Engineer: The target is an archaeal flavin reductase like domain-containing protein: MTDNRKEIGSYEYMEAFMSRAAHVVSMDTNGKINVMALLWKTIGELWMLPVITIAVSPYRYTFKLLTEGVQEFTINIPSSKIADTIDITGSLSGRDIDKFKETGLEIIEGKRTKVPTLKDCILTYECKIVHSCKSGSMASHHLFFGQILTAYASNEIIK

The starting binder is a nanobody: QVQLQESGGGLVQAGGSLRLSCAASGSTFSSLVFGWYRQAPGKQRELVAVIGKTFIYYADSVKGRFTISRDNAKNTVYLQMDSLRPEDTAVYYCNAINGLRDDPEYWGQGTQVTVSS

Predicted starting complex, target first:
Amino acid sequence: MTDNRKEIGSYEYMEAFMSRAAHVVSMDTNGKINVMALLWKTIGELWMLPVITIAVSPYRYTFKLLTEGVQEFTINIPSSKIADTIDITGSLSGRDIDKFKETGLEIIEGKRTKVPTLKDCILTYECKIVHSCKSGSMASHHLFFGQILTAYASNEIIK
Amino acid sequence: QVQLQESGGGLVQAGGSLRLSCAASGSTFSSLVFGWYRQAPGKQRELVAVIGKTFIYYADSVKGRFTISRDNAKNTVYLQMDSLRPEDTAVYYCNAINGLRDDPEYWGQGTQVTVSS
């Protein structure tokens, strides 16, 4: 009733996933959450699992949470209603600021993850981190491989 | 790559004003997000203000007294500091990022601001 999202196949809306910036949500061991915008992500099959891979700079607060916190993340593709929050969550550090206060972004409890998802998104993915590594010579970013535990879409993208 | 250089710090009496400048080189200035941070002796670095593409942010401790602005023609970011207080004494650092590419943060060397009572 308060959740207008329907479960989808992991790859069902791959083009929309790949073409848009996302909010990644992460959580420390005390349950404190952070949100950060990112562009660099992939979706596909590895190790017989549906996997989203995200690239995160070691200079960002999210890196600390993904390495030292709850080994999960959620990927949230914003609707047009909250599209302008991408600039804010991509530009400010959760180390310095409560980004949820500054953006008004609202959470929805995860169905499979302790890390919550975001309201008003067209696509949502709940992921468990199964591996991470450096980007090698291509960038300073680390790659975090998240097994997709569940994915859902809003009625707006399904229509 | 981006290089940042702060200037405009100095000694000022309480109630006075200073304007800090941060000159940027080596990148497209208009696409970056800039911030001012400060660090007092024995304290952790804290965020003062941020100017992005679509927003400006101020810490509560400086709201109403400090103004961040940018001049794209001069590739310079400013922090106008009015009604200064002794607790504003710190080294002020300029910072720049391109948040969506998740690039490394760029930092200046800092400029000292000292507010005497």

Where does it sit?

Analyst: All structures and binding outcomes here come from computer prediction, not measurement. Numbering is sequential along each chain, not an antibody scheme. CDR2 lies against the target's helix around Asp87, Ile88 and Ser91, reaching Leu92, Ile97 and Glu102. CDR3 meets the target's loop residues Leu39, Ser57, Tyr59, Arg60 and His141.

Engineer: What does histidine in place of Lys53, in CDR2, do?

Analyst: Predicted binding is improved. Lysine only grazes the target's Asp87, whereas histidine rests against it and adds a backbone hydrogen bond, although CDR3 loses one to the target's His141. A compact ring may fit here better than a flexible chain. This design becomes the incumbent.

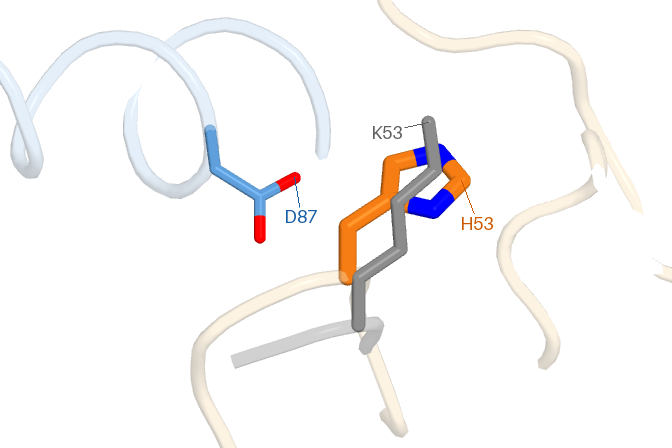
Histidine in place of Lys53 beside Asp87, with the old side chain gray, the new one orange and target residues blue. Only one of the repeated predictions is pictured each time, with dashes for its possible hydrogen bonds; a bond that most other predictions lack is treated as absent in the text.

Engineer: And lysine in place of Tyr57, also in CDR2?

Analyst: That is far inferior by the score. Tyrosine lies against the target's Leu92, Ile97 and Glu102. The lysine design has no reliable placement, so I can only infer that a charged chain replaces the broad ring poorly.

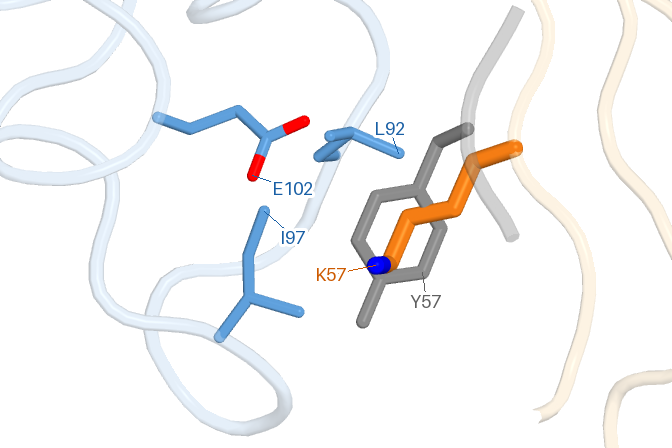
Lysine in place of Tyr57, with the target's Leu92, Ile97 and Glu102.

Engineer: What about aspartate in place of Phe55, in the same loop?

Analyst: Predicted binding is sharply reduced. Phenylalanine covers the target's Asp87, Ile88, Ser91 and Leu92, and with aspartate the complex is too uncertain to read. Losing a hydrophobic ring and bringing negative charge near Asp87 are both plausible costs.

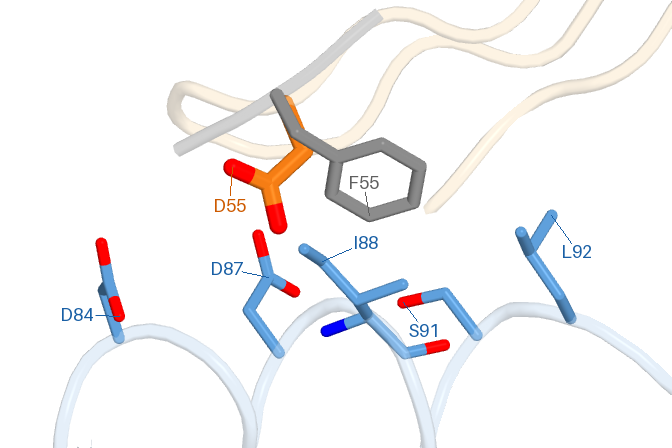
Aspartate in place of Phe55, overlaid on the earlier pose, with the target's Asp84, Asp87, Ile88, Ser91 and Leu92.

Engineer: Suppose CDR3 takes proline in place of Gly99, tyrosine in place of Arg101 and asparagine in place of Asp102.

Analyst: The predicted effect is positive. Position 99 trades a backbone hydrogen bond to the target's Arg60 for contact with Gly90. Tyrosine keeps arginine's contacts with the target's Trp40 and His141 and adds Leu39. Asparagine gives up a salt bridge to the target's Arg60, but touches Met36 and hydrogen-bonds to His141 and the backbone of Ala55 and Ser57. The binder's Leu100 also pairs backbones with the target's Leu39. The loop seems better seated, though no single substitution can take the credit. All three carry forward.

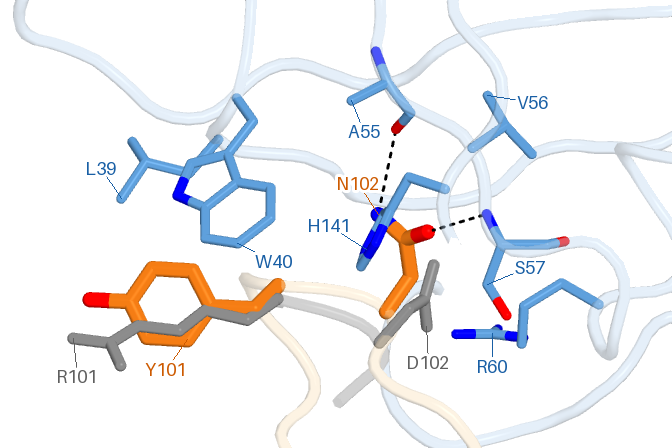
Asparagine in place of Asp102 and tyrosine in place of Arg101, with target residues including Leu39, Trp40, Ser57, Arg60 and His141.

Engineer: Does glycine in place of Thr28, in CDR1, matter?

Analyst: Predicted binding is essentially unchanged. Neither residue makes lasting contact with the target, and the incumbent keeps threonine.

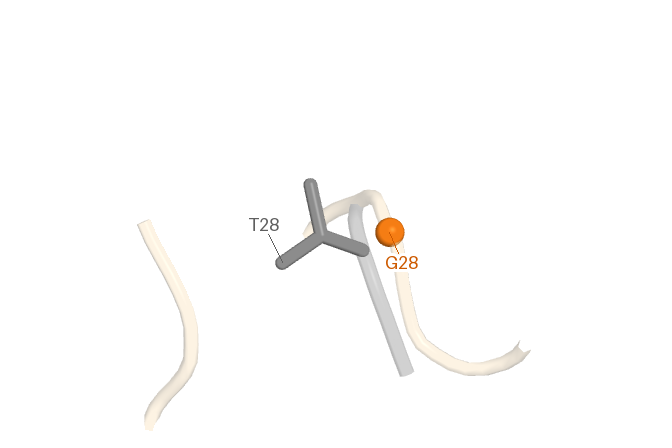
Glycine in place of Thr28, with no target residue near enough to draw.

Engineer: How does asparagine in place of His53 fare?

Analyst: It is expected to hurt badly. The backbone hydrogen bond to the target's Asp87 survives, but the ring's packing goes. The binder's framework residues Tyr37 and Leu47 also lose the target's Asp96, and the binder's Ile97 loses Arg60. Histidine may help set the angle of the whole nanobody.

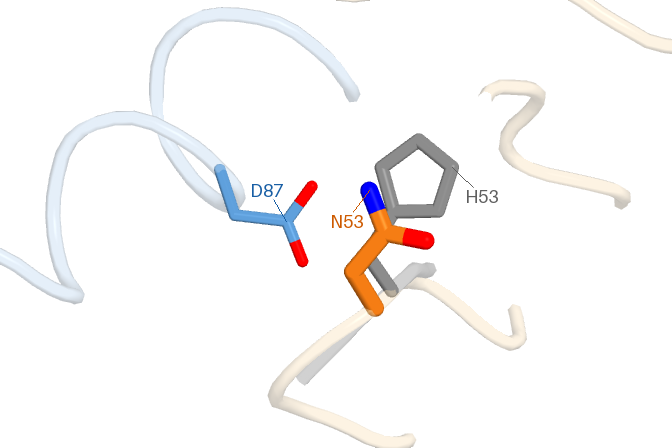
Asparagine in place of His53, beside the target's Asp87.

Engineer: Take leucine in place of Phe55, aspartate in place of Tyr57 and leucine in place of Pro99 together.

Analyst: The predicted effect is strongly negative, and no dependable binding arrangement emerges. The design removes both aromatic side chains from CDR2, plus the proline that meets the target's Gly90. Losing the aromatics fits the earlier results, but the blame cannot be divided.

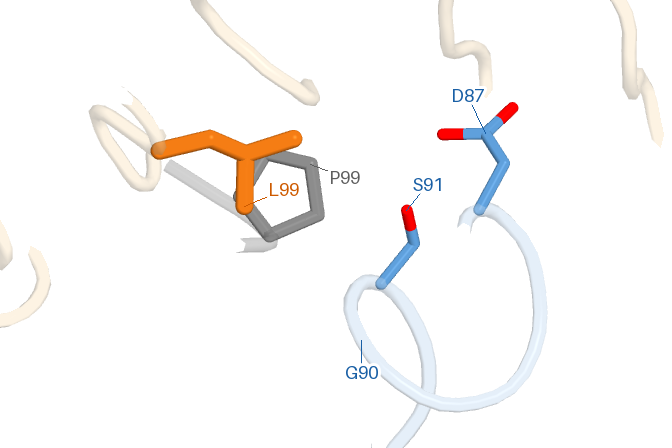
Leucine in place of Pro99, overlaid on the earlier pose, with the target's Asp87, Gly90 and Ser91.

Engineer: What happens with serine in place of Val33, in CDR1?

Analyst: This design is superior by the score. Valine merely touches the target's Ser91, while serine hydrogen-bonds to it, so a small polar partner probably suits that spot. The binder's His53 also gains another hydrogen bond to Asp87, and its Thr54 reaches Asp84. This is now the incumbent.

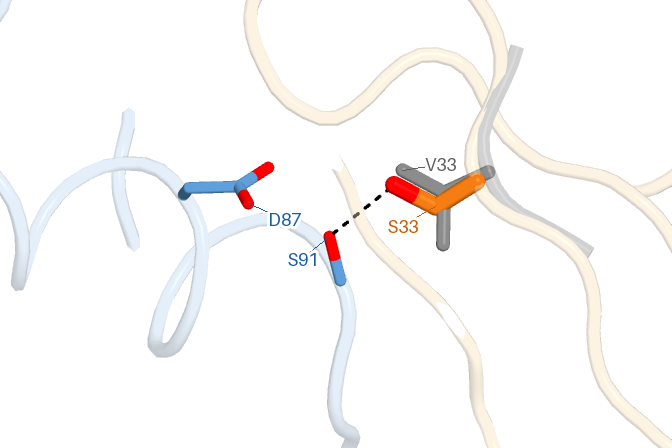
Serine in place of Val33, with the target's Asp87 and Ser91.

Engineer: And serine in place of Val50, in CDR2?

Analyst: The predicted effect is about neutral. Contact with the target's Leu92 fades, while the binder's Pro99 picks up Ser91. Valine's packing appears dispensable, but the incumbent retains it.

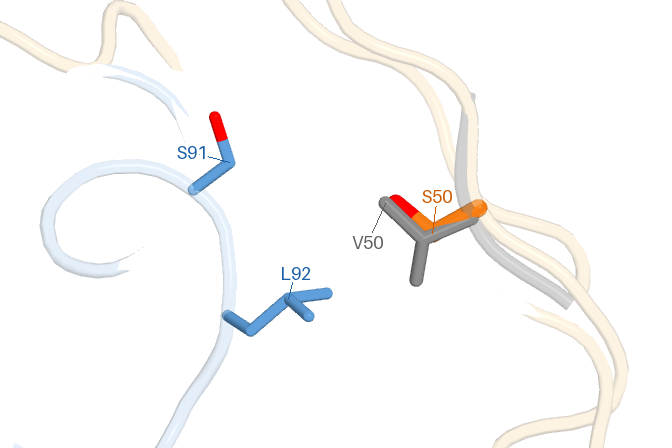
Serine in place of Val50, with the target's Ser91 and Leu92.

Engineer: Back in CDR3, what about proline in place of Asn102?

Analyst: Predicted binding is reduced. In the incumbent, asparagine touches the target's Met36 and Arg60 and makes two hydrogen bonds with Ser57. Proline keeps Arg60 and one of those bonds, and the binder's neighboring Tyr101 loses its backbone bond to His141. A rigid ring that cannot donate hydrogen bonds may distort this turn.

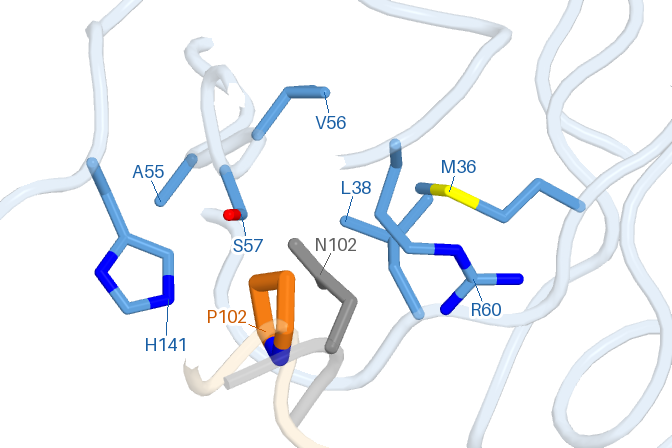
Proline in place of Asn102, with target residues including Met36, Ser57, Arg60 and His141.

Engineer: And arginine in place of Asn102?

Analyst: By the score, it is far inferior. It puts positive charge beside the target's Arg60 and loses Met36 and Ser57. The binder's Ile97, Leu100 and Pro104 lose contacts too, despite a new hydrogen bond from its Asp103 to the target's Ser140. Repulsion and bulk probably dislodge the loop.

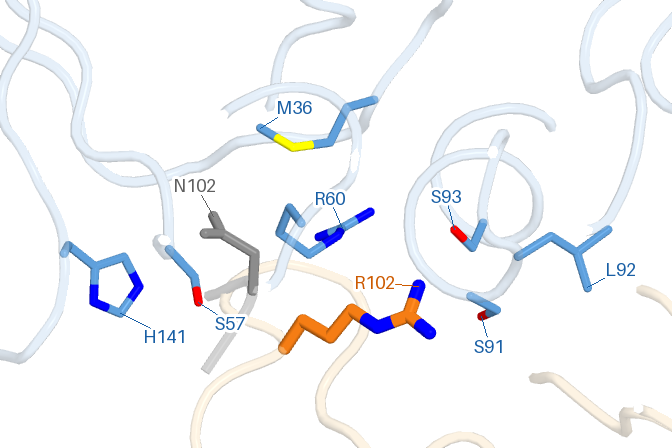
Arginine in place of Asn102, with target residues including Met36, Ser57, Arg60 and His141.

Engineer: What about serine in place of Asn102?

Analyst: The two designs are about level by the score. Serine gives up the target's Met36 and Ser57 but hydrogen-bonds to Arg60, while the binder's Asp103 gains Ser140 and its Pro104 loses Tyr59. Being small, neutral and polar seems to matter more than any particular bond. Asparagine stays.

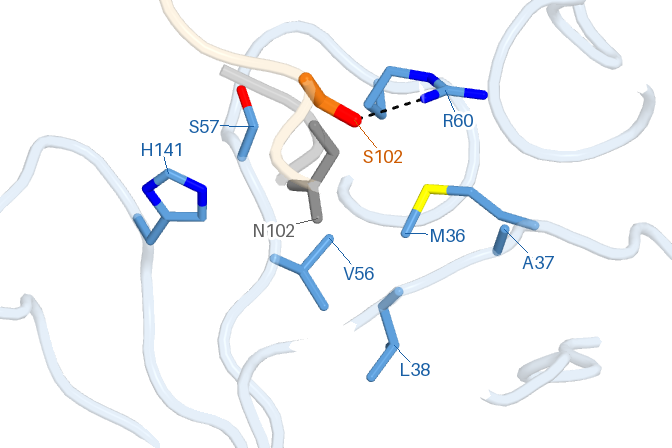
Serine in place of Asn102, with target residues including Met36, Ser57, Arg60 and His141.

Engineer: Consider methionine in place of Phe55 and, in CDR3, glutamine in place of Ile97 and threonine in place of Asp103.

Analyst: The combination is expected to hurt. Methionine covers the same target residues as phenylalanine and adds a backbone bond to Asp87. Glutamine leaves the target's Arg60 to hydrogen-bond with Ser91's backbone, and threonine loses aspartate's faint contacts. Despite gains elsewhere, including a salt bridge, the binder's His53 loosens its hold on Asp87 and its Thr54 leaves Asp84. That may be the cost, but no substitution is isolated.

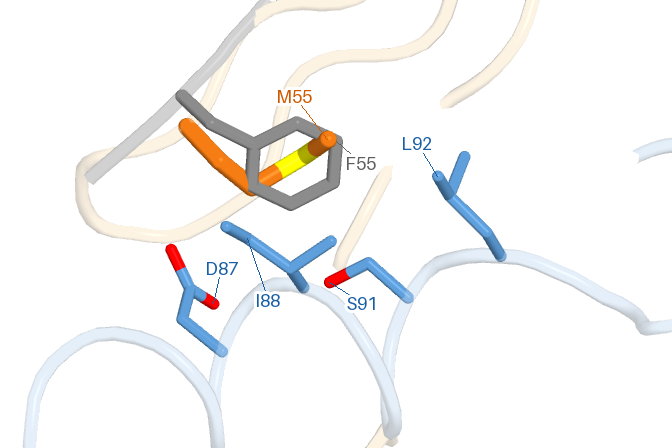
Methionine in place of Phe55, with the target's Asp87, Ile88, Ser91 and Leu92.

Engineer: How about asparagine in place of Ser33, tyrosine in place of CDR2's Gly52 and leucine in place of Tyr101?

Analyst: Predicted binding is greatly reduced. Asparagine hydrogen-bonds to the target's Asp87 as well as Ser91. Tyrosine reaches the target's Ile88, Ser91 and Leu92, where glycine only skims Asp87. Leucine keeps the target's Trp40 and His141 but loses Leu39. The binder's Leu47, Val50 and His53 all lose packing, so the added bulk may shift CDR2, though the cause is not isolated.

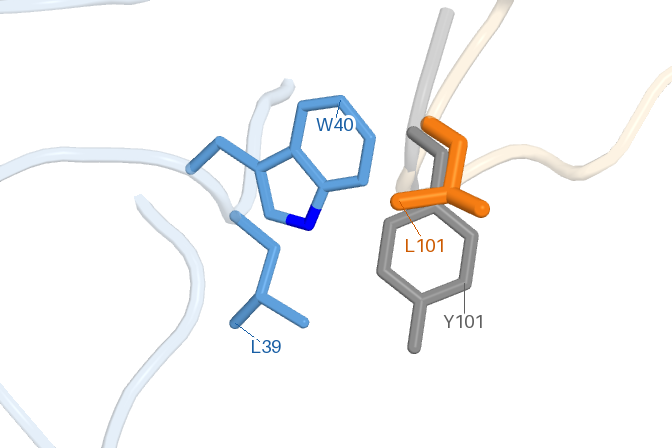
Leucine in place of Tyr101, with the target's Leu39 and Trp40.

Engineer: And proline in place of Gly52, valine in place of Thr54 and isoleucine in place of Phe55, all in CDR2?

Analyst: That design is much inferior by the score. Proline presses against the target's Asp87 and Ser91. Valine keeps the backbone bond to Asp87 but lacks threonine's hydroxyl and its hydrogen bond. Isoleucine touches the target's Asp84 and Ile88, abandoning Asp87, Ser91 and Leu92. Together they probably spoil the loop's fit to the helix.

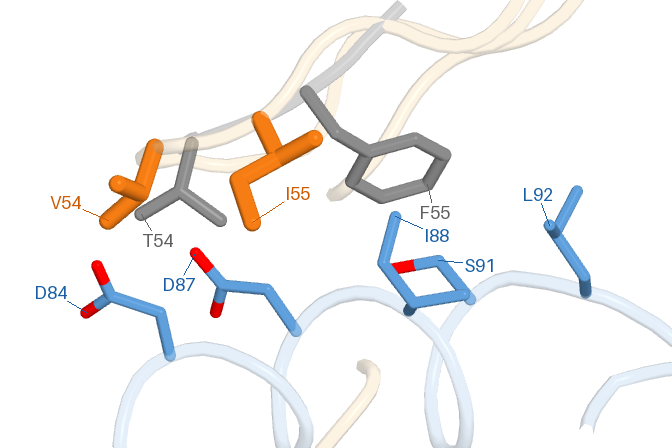
Isoleucine in place of Phe55 and valine in place of Thr54, with the target's Asp84, Asp87, Ile88, Ser91 and Leu92.

Engineer: Which design comes out ahead overall?

Analyst: The one carrying Ser33, His53, Pro99, Tyr101 and Asn102. It is far superior to the start by the score, with a confidently predicted interface: QVQLQESGGGLVQAGGSLRLSCAASGSTFSSLSFGWYRQAPGKQRELVAVIGHTFIYYADSVKGRFTISRDNAKNTVYLQMDSLRPEDTAVYYCNAINPLYNDPEYWGQGTQVTVSS

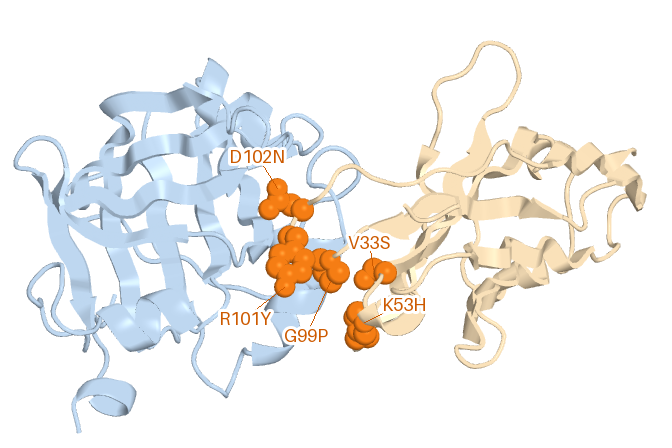
The final complex, with the target pale blue, the binder pale orange and side chains that differ from the start as orange spheres.

Engineer: So what does this target want from a binder?

Analyst: The predictions favor the binder's His53 and Thr54 hydrogen-bonding to the target's Asp87, a small hydroxyl at 33 facing Ser91, and aromatic rings at 55 and 57 covering the target's Ile88, Leu92 and Ile97. In CDR3 they favor Pro99, Tyr101 and Asn102 as a set, with tyrosine against the target's Leu39 and Trp40, and a small neutral polar residue at 102 beside Arg60. The binder's positions 28 and 50 tolerate the smaller residues tried. The predictions argue against aspartate at 55, lysine at 57, asparagine at 53, and arginine or proline at 102. Keeping Gly52 also looks prudent, though it changes only alongside other substitutions.